# Side-chain swaps in a minibinder for a DinB-like protein

The target was a DinB-like domain-containing protein from Bacteroidota.

Target sequence: MTALAKPITGAYPMYFDNYISLVKGEHIYEELYQSYMDTMDLVTSLDLETLHLRYAEGKWTILDILQHIMDAERIFCYRALCFARMENVALPGFDENEYVVAGKATVRNINDMVREFSLLRASTIELFKSFTVEMLDSTGNANGKEVTPRAILFAILGHEIHHRNIIQQRYMNV

Starting minibinder sequence: MTEDDRLDEIVTPFIARNEKKLVRLERKAAAGGPYAEGYESQAQFVANMIVTLRAEIEERERRRQQ

In silico complex, binder last:
């Protein structure tokens, strides 16, 4: 078995539990690859009008959600890289609503976004595969919370699943 | 089961779903309307992706035979 183990319950910040609990975790890299394909299938199956829809005032479009998934994955990868390199400085958080507004995903071409996501996910997988076990378990500080690259890896997948569920529950049942 | 085998199990049904999606996109593009150019662009993207994924499957199959 070449799969990496899930972090044990409580070995990560509490808010990661909502993400990591969504992850089966038996074959994390294959699950990351499968999940990215599931997200691509979902967003490319929707009419262009639906991709721009806000189901209520102030809510994100599906394009905003896709951009947020990618932004969060990049930031999580940056944190994991830093902690794998034994970074001792606490890394900042980010305001996801401000990033969504600044990102202006609704003016982007969906094909460009899907291409970006495929390249990002491939990079994520290769980055984490390069880490030794000691690197995966190197505790760092992000947004005031202690976390490891192992926990981040599983949170990346769980965060994507969480948002894919929101799209399916909120945007496709309307 | 090898990693290559597991990747093919993921990719094969994905290709099949996207072949059906390609037909739908081409039909929407041909129907005209305000989004026809967008549908044609999406169709081209999906077609190119299928070609790339099939080439990857063929390469993994070639490695198995060596």
């Amino acid at each position: 078995m070449t799969a990496l183990a899930k972090p044990i319950t409580g070995a990560y910040p509490m808010y990661f539990d909502n993400y990591i609990s969504l992850v089966k975790g038996e074959h994390i890299y294959e699950e990351l690859y499968q999940s990215y394909m599931d997200t691509m299938d979902l967003v490319t199956s929707l009419d262009l009008e639906t991709l721009h829809l806000r189901y209520a005032e102030g809510k994100w479009t599906i394009l905003d959600i896709l951009q947020h998934i990618m932004d969060a994955e990049r930031i999580f990868c940056y944190r994991a890289l830093c902690f794998a390199r034994m970074e001792n400085v606490a890394l900042p958080g980010f305001d996801e609503n401000e990033y969504v507004v600044a990102g202006k995903a609704t003016v982007r071409n969906i094909n460009d976004m899907v291409r970006e996501f495929s390249l990002l996910r491939a990079s994520t997988i290769e980055l984490f595969k390069s880490f030794t076990v000691e690197m995966l378990d190197s505790t760092g500080n992000a947004n005031g919370k202690e976390v490891t690259p192992r926990a981040i890896l599983f949170a990346i997948l769980g965060h994507e699943i969480h948002h894919r569920n929101i799209i399916q529950q909120r945007y496709m049942n309307v | 089961m090898t990693e290559d085998d597991r990747l093919d199990e993921i990719v094969t049904p994905f290709i099949a779903r996207n072949e059906k999606k390609l037909v739908r996109l081409e039909r929407k593009a041909a129907a005209g309307g305000p989004y026809a150019e967008g549908y044609e662009s999406q169709a081209q993207f999906v077609a190119n992706m299928i070609v790339t994924l099939r080439a990857e499957i063929e390469e993994r199959e070639r490695r198995r035979q060596q």

All structures and binding outcomes described here came from computer prediction, and none was measured.

## 1. Tryptophan in place of Tyr35

Tryptophan in place of Tyr35, on the binder's second helix, was predicted to stabilize the complex greatly, and this became the working design. Tyrosine had rested against the target's Leu48 and Glu49; the larger indole ring kept both and extended to His52. Nearby, binder Tyr39 gained a hydrogen bond to the backbone of target Leu48. Broader coverage of this patch probably accounted for the gain.

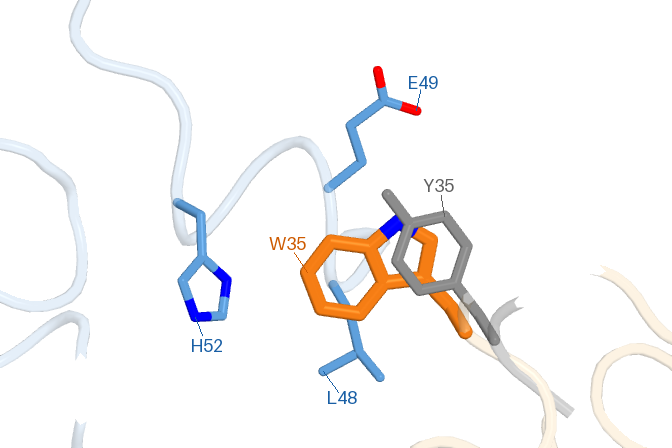
Tryptophan (orange, the new side chain) in place of Tyr35 (gray, the old one), with target Leu48, Glu49 and His52 (blue). These views use one predicted model apiece and draw its polar contacts as dashes; the description keeps to bonds found in a majority of the models.

## 2. Methionine in place of Arg6

Methionine in place of Arg6, early in the first helix, left the score essentially level, and the working design stood. Arginine had formed a salt bridge with target Glu30. Methionine gave that up while lying against the target's Met1, His27 and Glu30. Either the ion pair contributed little or the new contacts made up for it.

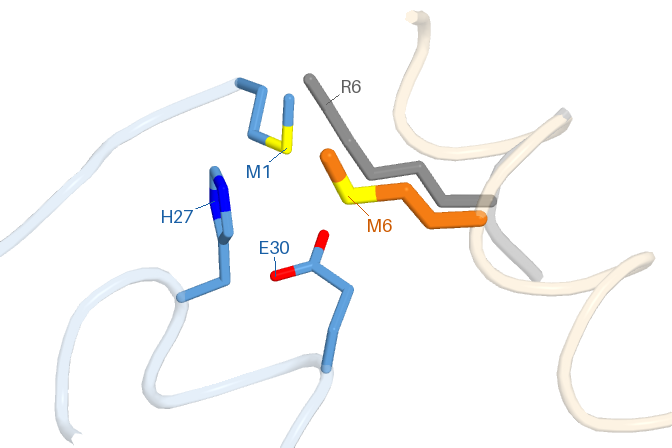
Methionine in place of Arg6, with target Met1, His27 and Glu30.

## 3. Tryptophan in place of Leu53

The design with tryptophan in place of Leu53, on the second helix, was inferior by the score and was set aside. Leucine had only grazed target Tyr33, whereas tryptophan lay against target Met37 and Met40. These added nonpolar contacts did not explain the decline, although a bulky ring may have been awkward to fit so close to binder Phe14.

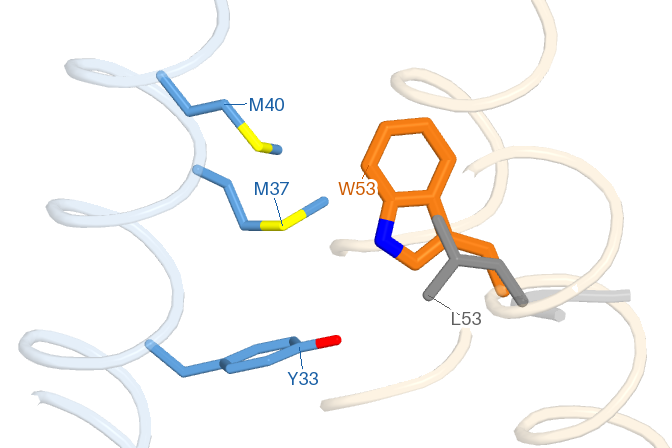
Tryptophan in place of Leu53, with target Tyr33, Met37 and Met40.

## 4. Tyrosine in place of Arg24

Tyrosine in place of Arg24, on the first helix, was predicted to destabilize the complex severely and was dropped. Arginine had paired with target Asp47 and hydrogen-bonded to the backbone of target Ser45. Tyrosine managed only a hydrogen bond to Asp47, and binder Lys28 lost its own salt bridge to that residue. A neutral hydroxyl was apparently a poor substitute for positive charge beside this acidic loop.

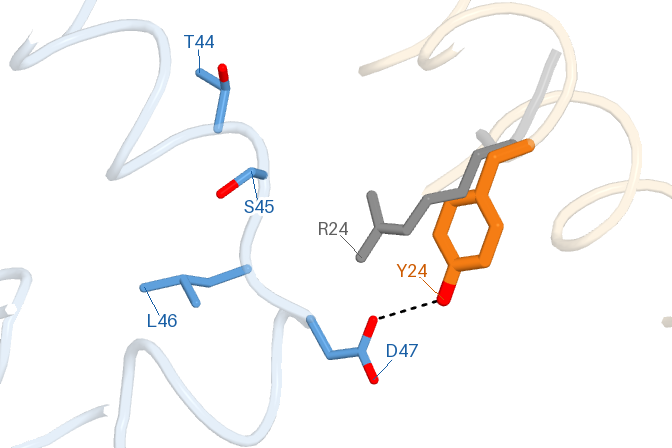
Tyrosine in place of Arg24, with target Thr44, Ser45, Leu46 and Asp47.

## 5. Tyrosine in place of Phe45

With tyrosine in place of Phe45, on the second helix, predicted stability hardly moved, so phenylalanine stayed. Both rings sat against the target's Asn111 and Val114, and tyrosine also reached Arg115. The site seemed to have room for a hydroxyl without rewarding it.

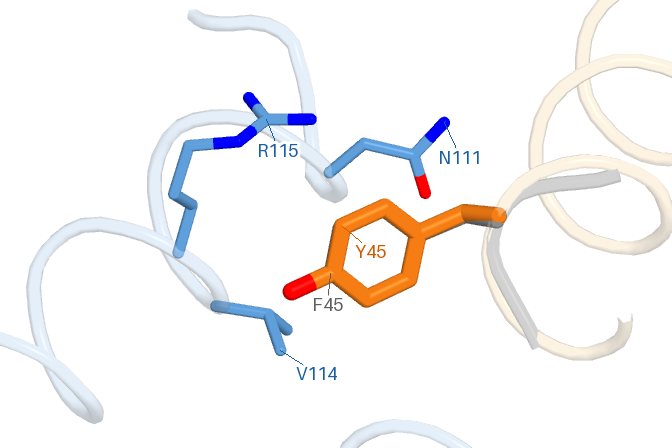
Tyrosine in place of Phe45, with target Asn111, Val114 and Arg115.

## 6. Lysine in place of Phe14

Lysine in place of Phe14, midway along the first helix, gave a design far inferior by the score, which was discarded. The phenyl ring had covered target Met37 and Asp41. With lysine the binder could not be placed reliably, so no new contacts could be assigned. Losing a broad nonpolar surface over the methionine was a plausible cause.

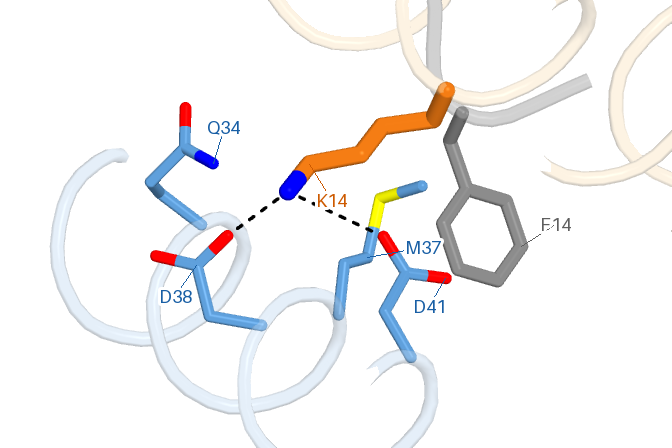
Lysine in place of Phe14, with target Gln34, Met37, Asp38 and Asp41.

## 7. Valine in place of Ile10

Predicted stability fell with valine in place of Ile10, on the first helix, and isoleucine was retained. Isoleucine had spanned the target's Glu30, Tyr33 and Gln34, while valine, one carbon smaller, reached only Gln34. Binder Val11 picked up target Met37, but this evidently did not compensate for the shorter reach.

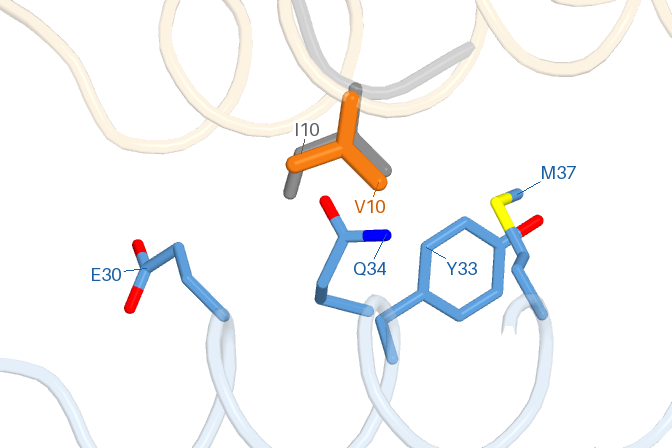
Valine in place of Ile10, with target Glu30, Tyr33, Gln34 and Met37.

## 8. Leucine in place of Gln42

Leucine in place of Gln42, on the second helix, was superior by the score and joined Trp35 in the working design. Glutamine had lain against target Leu48 and Ile110 without hydrogen-bonding to either; leucine settled against target Thr44.

The surrounding contacts shifted too. Binder Phe45 reached target Met40, binder Ile10 exchanged target Tyr33 for Met37, and binder Ser41 stayed against target Asn111 but lost its hydrogen bonds there. Burying an amide without a partner is costly, so a hydrocarbon probably suited this largely nonpolar site better.

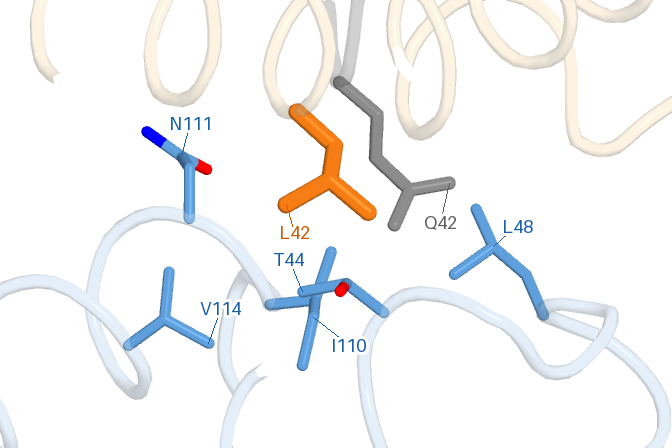
Leucine in place of Gln42, with target Thr44, Leu48, Ile110, Asn111 and Val114.

## 9. Aspartate in place of Tyr39

Aspartate in place of Tyr39, also on the second helix, was predicted to destabilize the complex and was not kept. Tyrosine had both covered target Leu48 and hydrogen-bonded to its backbone, whereas the short aspartate scarcely reached it. Binder Arg24 also lost its bond to the backbone of target Ser45. Negative charge near target Asp47 may have compounded the loss of the ring.

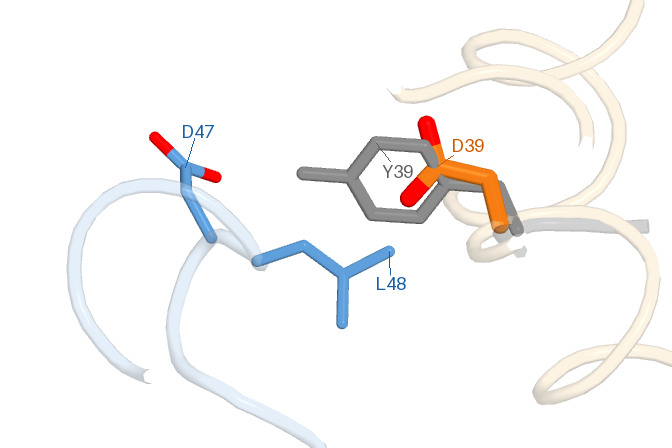
Aspartate in place of Tyr39, with target Asp47 and Leu48.

## 10. Glutamate in place of Leu25

By the score, glutamate in place of Leu25 on the first helix was far inferior, and the working design was unchanged. Either side chain merely brushed target Thr44, so direct contacts did not explain the drop. Binder Asn18 did lose its hydrogen bond to target Asp41. Leucine may have supported the binder's own fold, or the added charge may have been unwelcome near an acidic surface.

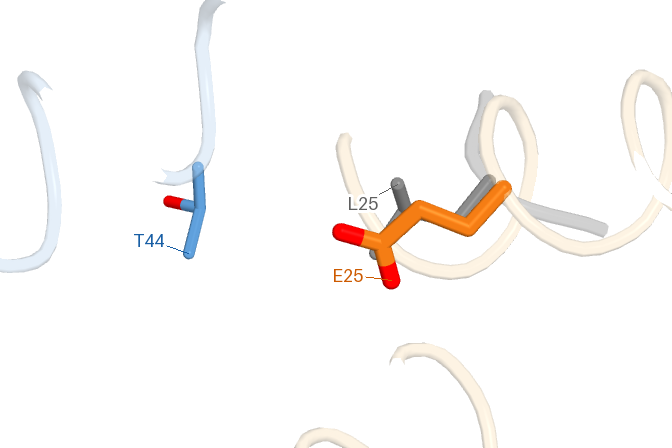
Glutamate in place of Leu25, with target Thr44.

## 11. Serine in place of Glu3

Serine in place of Glu3, near the binder's amino terminus, made no appreciable difference to the score and was not adopted. A salt bridge with target Lys129 gave way to a hydrogen bond with target Glu30. Polar contacts at the end of a helix often compete with water, which may be why the exchange mattered so little.

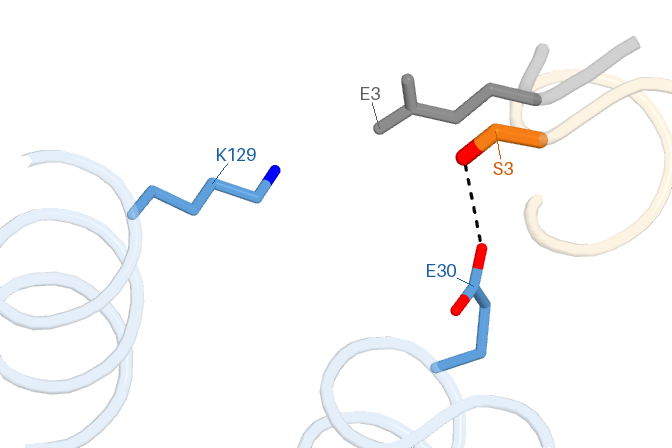
Serine in place of Glu3, with target Glu30 and Lys129.

## 12. Tyrosine in place of Gly38

Tyrosine in place of Gly38, on the second helix, proved inferior by the score, so glycine remained. Glycine had made only glancing contact with target Leu48 and Ile110. Tyrosine lay against target Asp47 and Leu48 and hydrogen-bonded to the backbone of Leu46. However, binder Arg24 lost both its salt bridge to Asp47 and its bond to the target's Ser45 backbone. The ring seemed to have won its contacts by displacing more valuable ones.

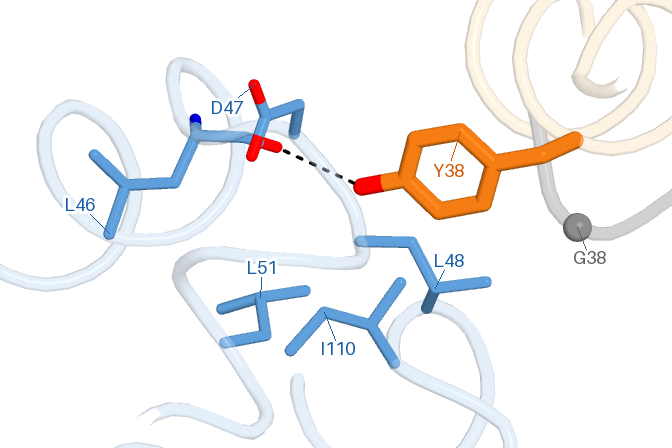
Tyrosine in place of Gly38, with target Leu46, Asp47, Leu48, Leu51 and Ile110.

## 13. Aspartate in place of Glu3

Aspartate in place of Glu3 was predicted to be about neutral for the complex, and the working design kept glutamate. The shorter acid lost the salt bridge to target Lys129 and found no lasting partner on the target. Together with the serine swap, this suggested that the bridge was dispensable.

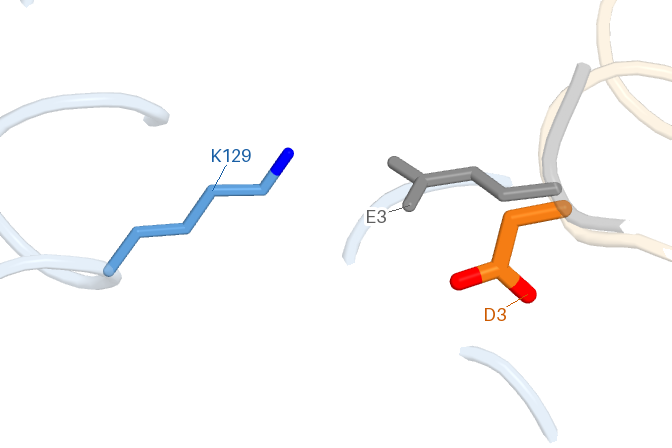
Aspartate in place of Glu3, with target Lys129.

## 14. Asparagine in place of Trp35

Asparagine in place of Trp35 was predicted to destabilize the complex and went no further. It still touched target Leu48 and formed a hydrogen bond with Glu49, but it lost the indole's broad contact with Glu49 and His52. Since tryptophan had also outperformed tyrosine, this site appeared to value a large ring surface over a polar bond.

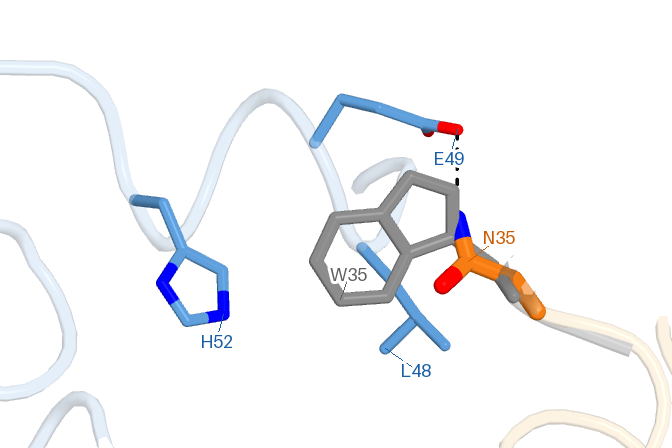
Asparagine in place of Trp35, with target Leu48, Glu49 and His52.

## 15. Glutamine in place of Asn18

The design with glutamine in place of Asn18, on the first helix, was superior by the score and became the working design, retaining Trp35 and Leu42. Asparagine had hydrogen-bonded to target Asp41. Glutamine kept that bond and also reached target Thr44, lying against it and forming a hydrogen bond.

Binder Lys21 gave up its bond to Thr44 for one to the Asp41 backbone, and binder Leu42 shifted from Thr44 to target Ile110. The extra methylene probably helped by letting the amide span neighboring turns of the target helix.

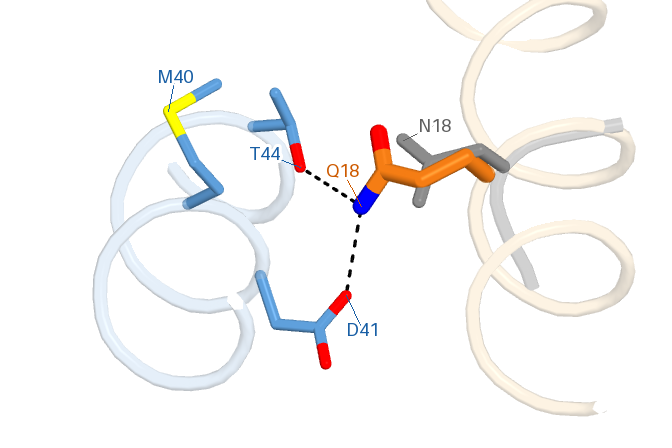
Glutamine in place of Asn18, with target Met40, Asp41 and Thr44.

## 16. Leucine in place of Arg24

Leucine in place of Arg24 lowered the predicted stability, and arginine was kept. Arginine had by now been bonding to the backbones of target Thr44 and Ser45 as well as pairing with Asp47; leucine made no persistent contact. Binder Gln18 and Tyr39 also lost their hydrogen bonds to Thr44 and Asp47, respectively. As with tyrosine, the likely deficit was the missing charged hydrogen-bond donor.

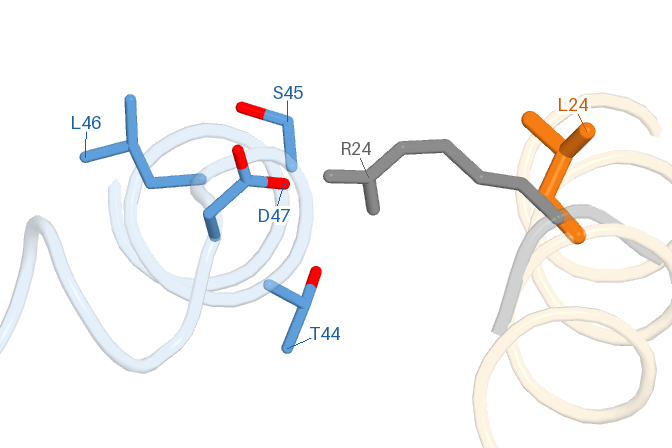
Leucine in place of Arg24, with target Thr44, Ser45, Leu46 and Asp47.

## 17. Leucine in place of Phe45

Leucine in place of Phe45 came out inferior by the score and was not carried forward. Phenylalanine had stretched across the target's Met40, Val114 and Arg115. Leucine held Val114 and touched Asn111 but fell short of Met40 and Arg115, while binder Gln18 lost its bond to target Thr44. Given that tyrosine had been tolerated, the site seemed to call for the breadth of an aromatic ring.

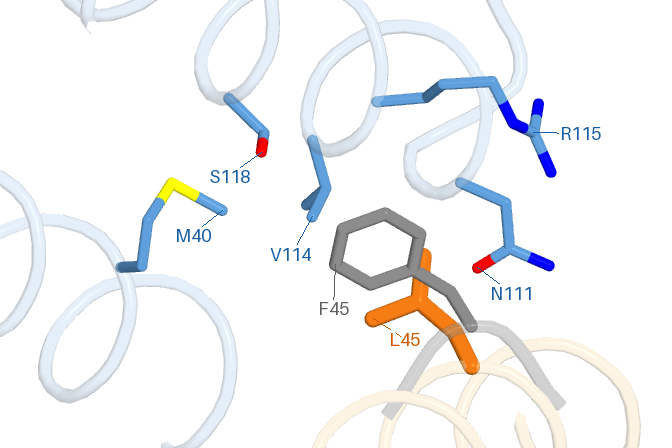
Leucine in place of Phe45, with target Met40, Asn111, Val114, Arg115 and Ser118.

## 18. Lysine in place of Phe14

Lysine in place of Phe14, this time alongside Gln18 and Leu42, was predicted to destabilize the complex sharply and was discarded. Phenylalanine had covered the target's Met37, Met40 and Asp41, whereas lysine only skimmed Gln34 and formed no salt bridge with Asp41. Binder Arg6 and Leu7 also came away from target Glu30 and Tyr33. The ring thus appeared to anchor this whole end of the helix.

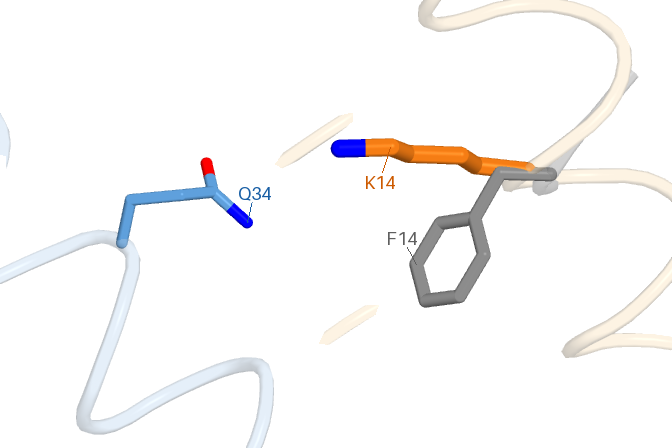
Lysine in place of Phe14, with the previous binder overlaid on the new pose and target Gln34 drawn.

## What the target favored

The best design overall was design 15, which carried Gln18, Trp35 and Leu42. It was far superior to the starting minibinder by the score, and its interface was predicted with confidence.

Final sequence: MTEDDRLDEIVTPFIARQEKKLVRLERKAAAGGPWAEGYESLAQFVANMIVTLRAEIEERERRRQQ

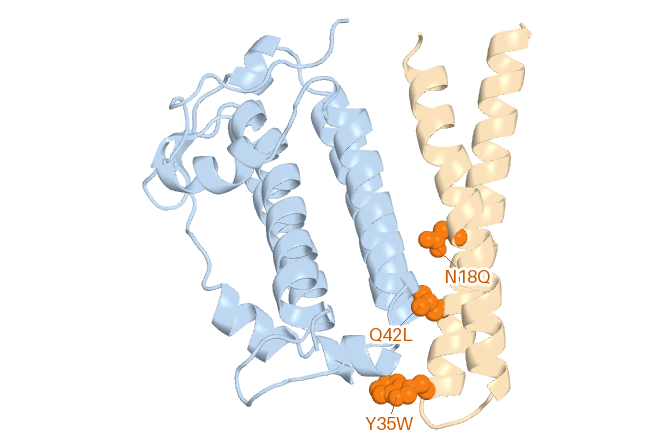
The whole final complex, with the target in pale blue, the binder in pale orange and the side chains that differ from the start as orange spheres.

The predictions favored broad nonpolar side chains at several binder positions. Phe14 covered target Met37 and Met40, with Ile10 alongside at Gln34 and Met37. On the second helix, Trp35 spread over target Leu48, Glu49 and His52, Tyr39 covered Leu48 while bonding to its loop, and Leu42 met Ile110 and Val114. Position 45 did best with an aromatic ring, either phenylalanine or tyrosine.

Along the target's stretch from Asp41 to Asp47, the predictions favored long hydrogen-bond donors: glutamine at binder position 18 and, above all, arginine at 24. Binder Arg17, Lys21 and Lys28 supplied further salt bridges there, though none was swapped. The ion pairs at binder positions 3 and 6 appeared replaceable.

The predictions argued against charge in place of Phe14, Leu25 or Tyr39, neutral replacements for Arg24, smaller side chains at positions 10, 35 and 45, and bulky rings at 38 and 53. Added contacts alone did not ensure a predicted gain, particularly when they came at the expense of the arginine beside target Asp47.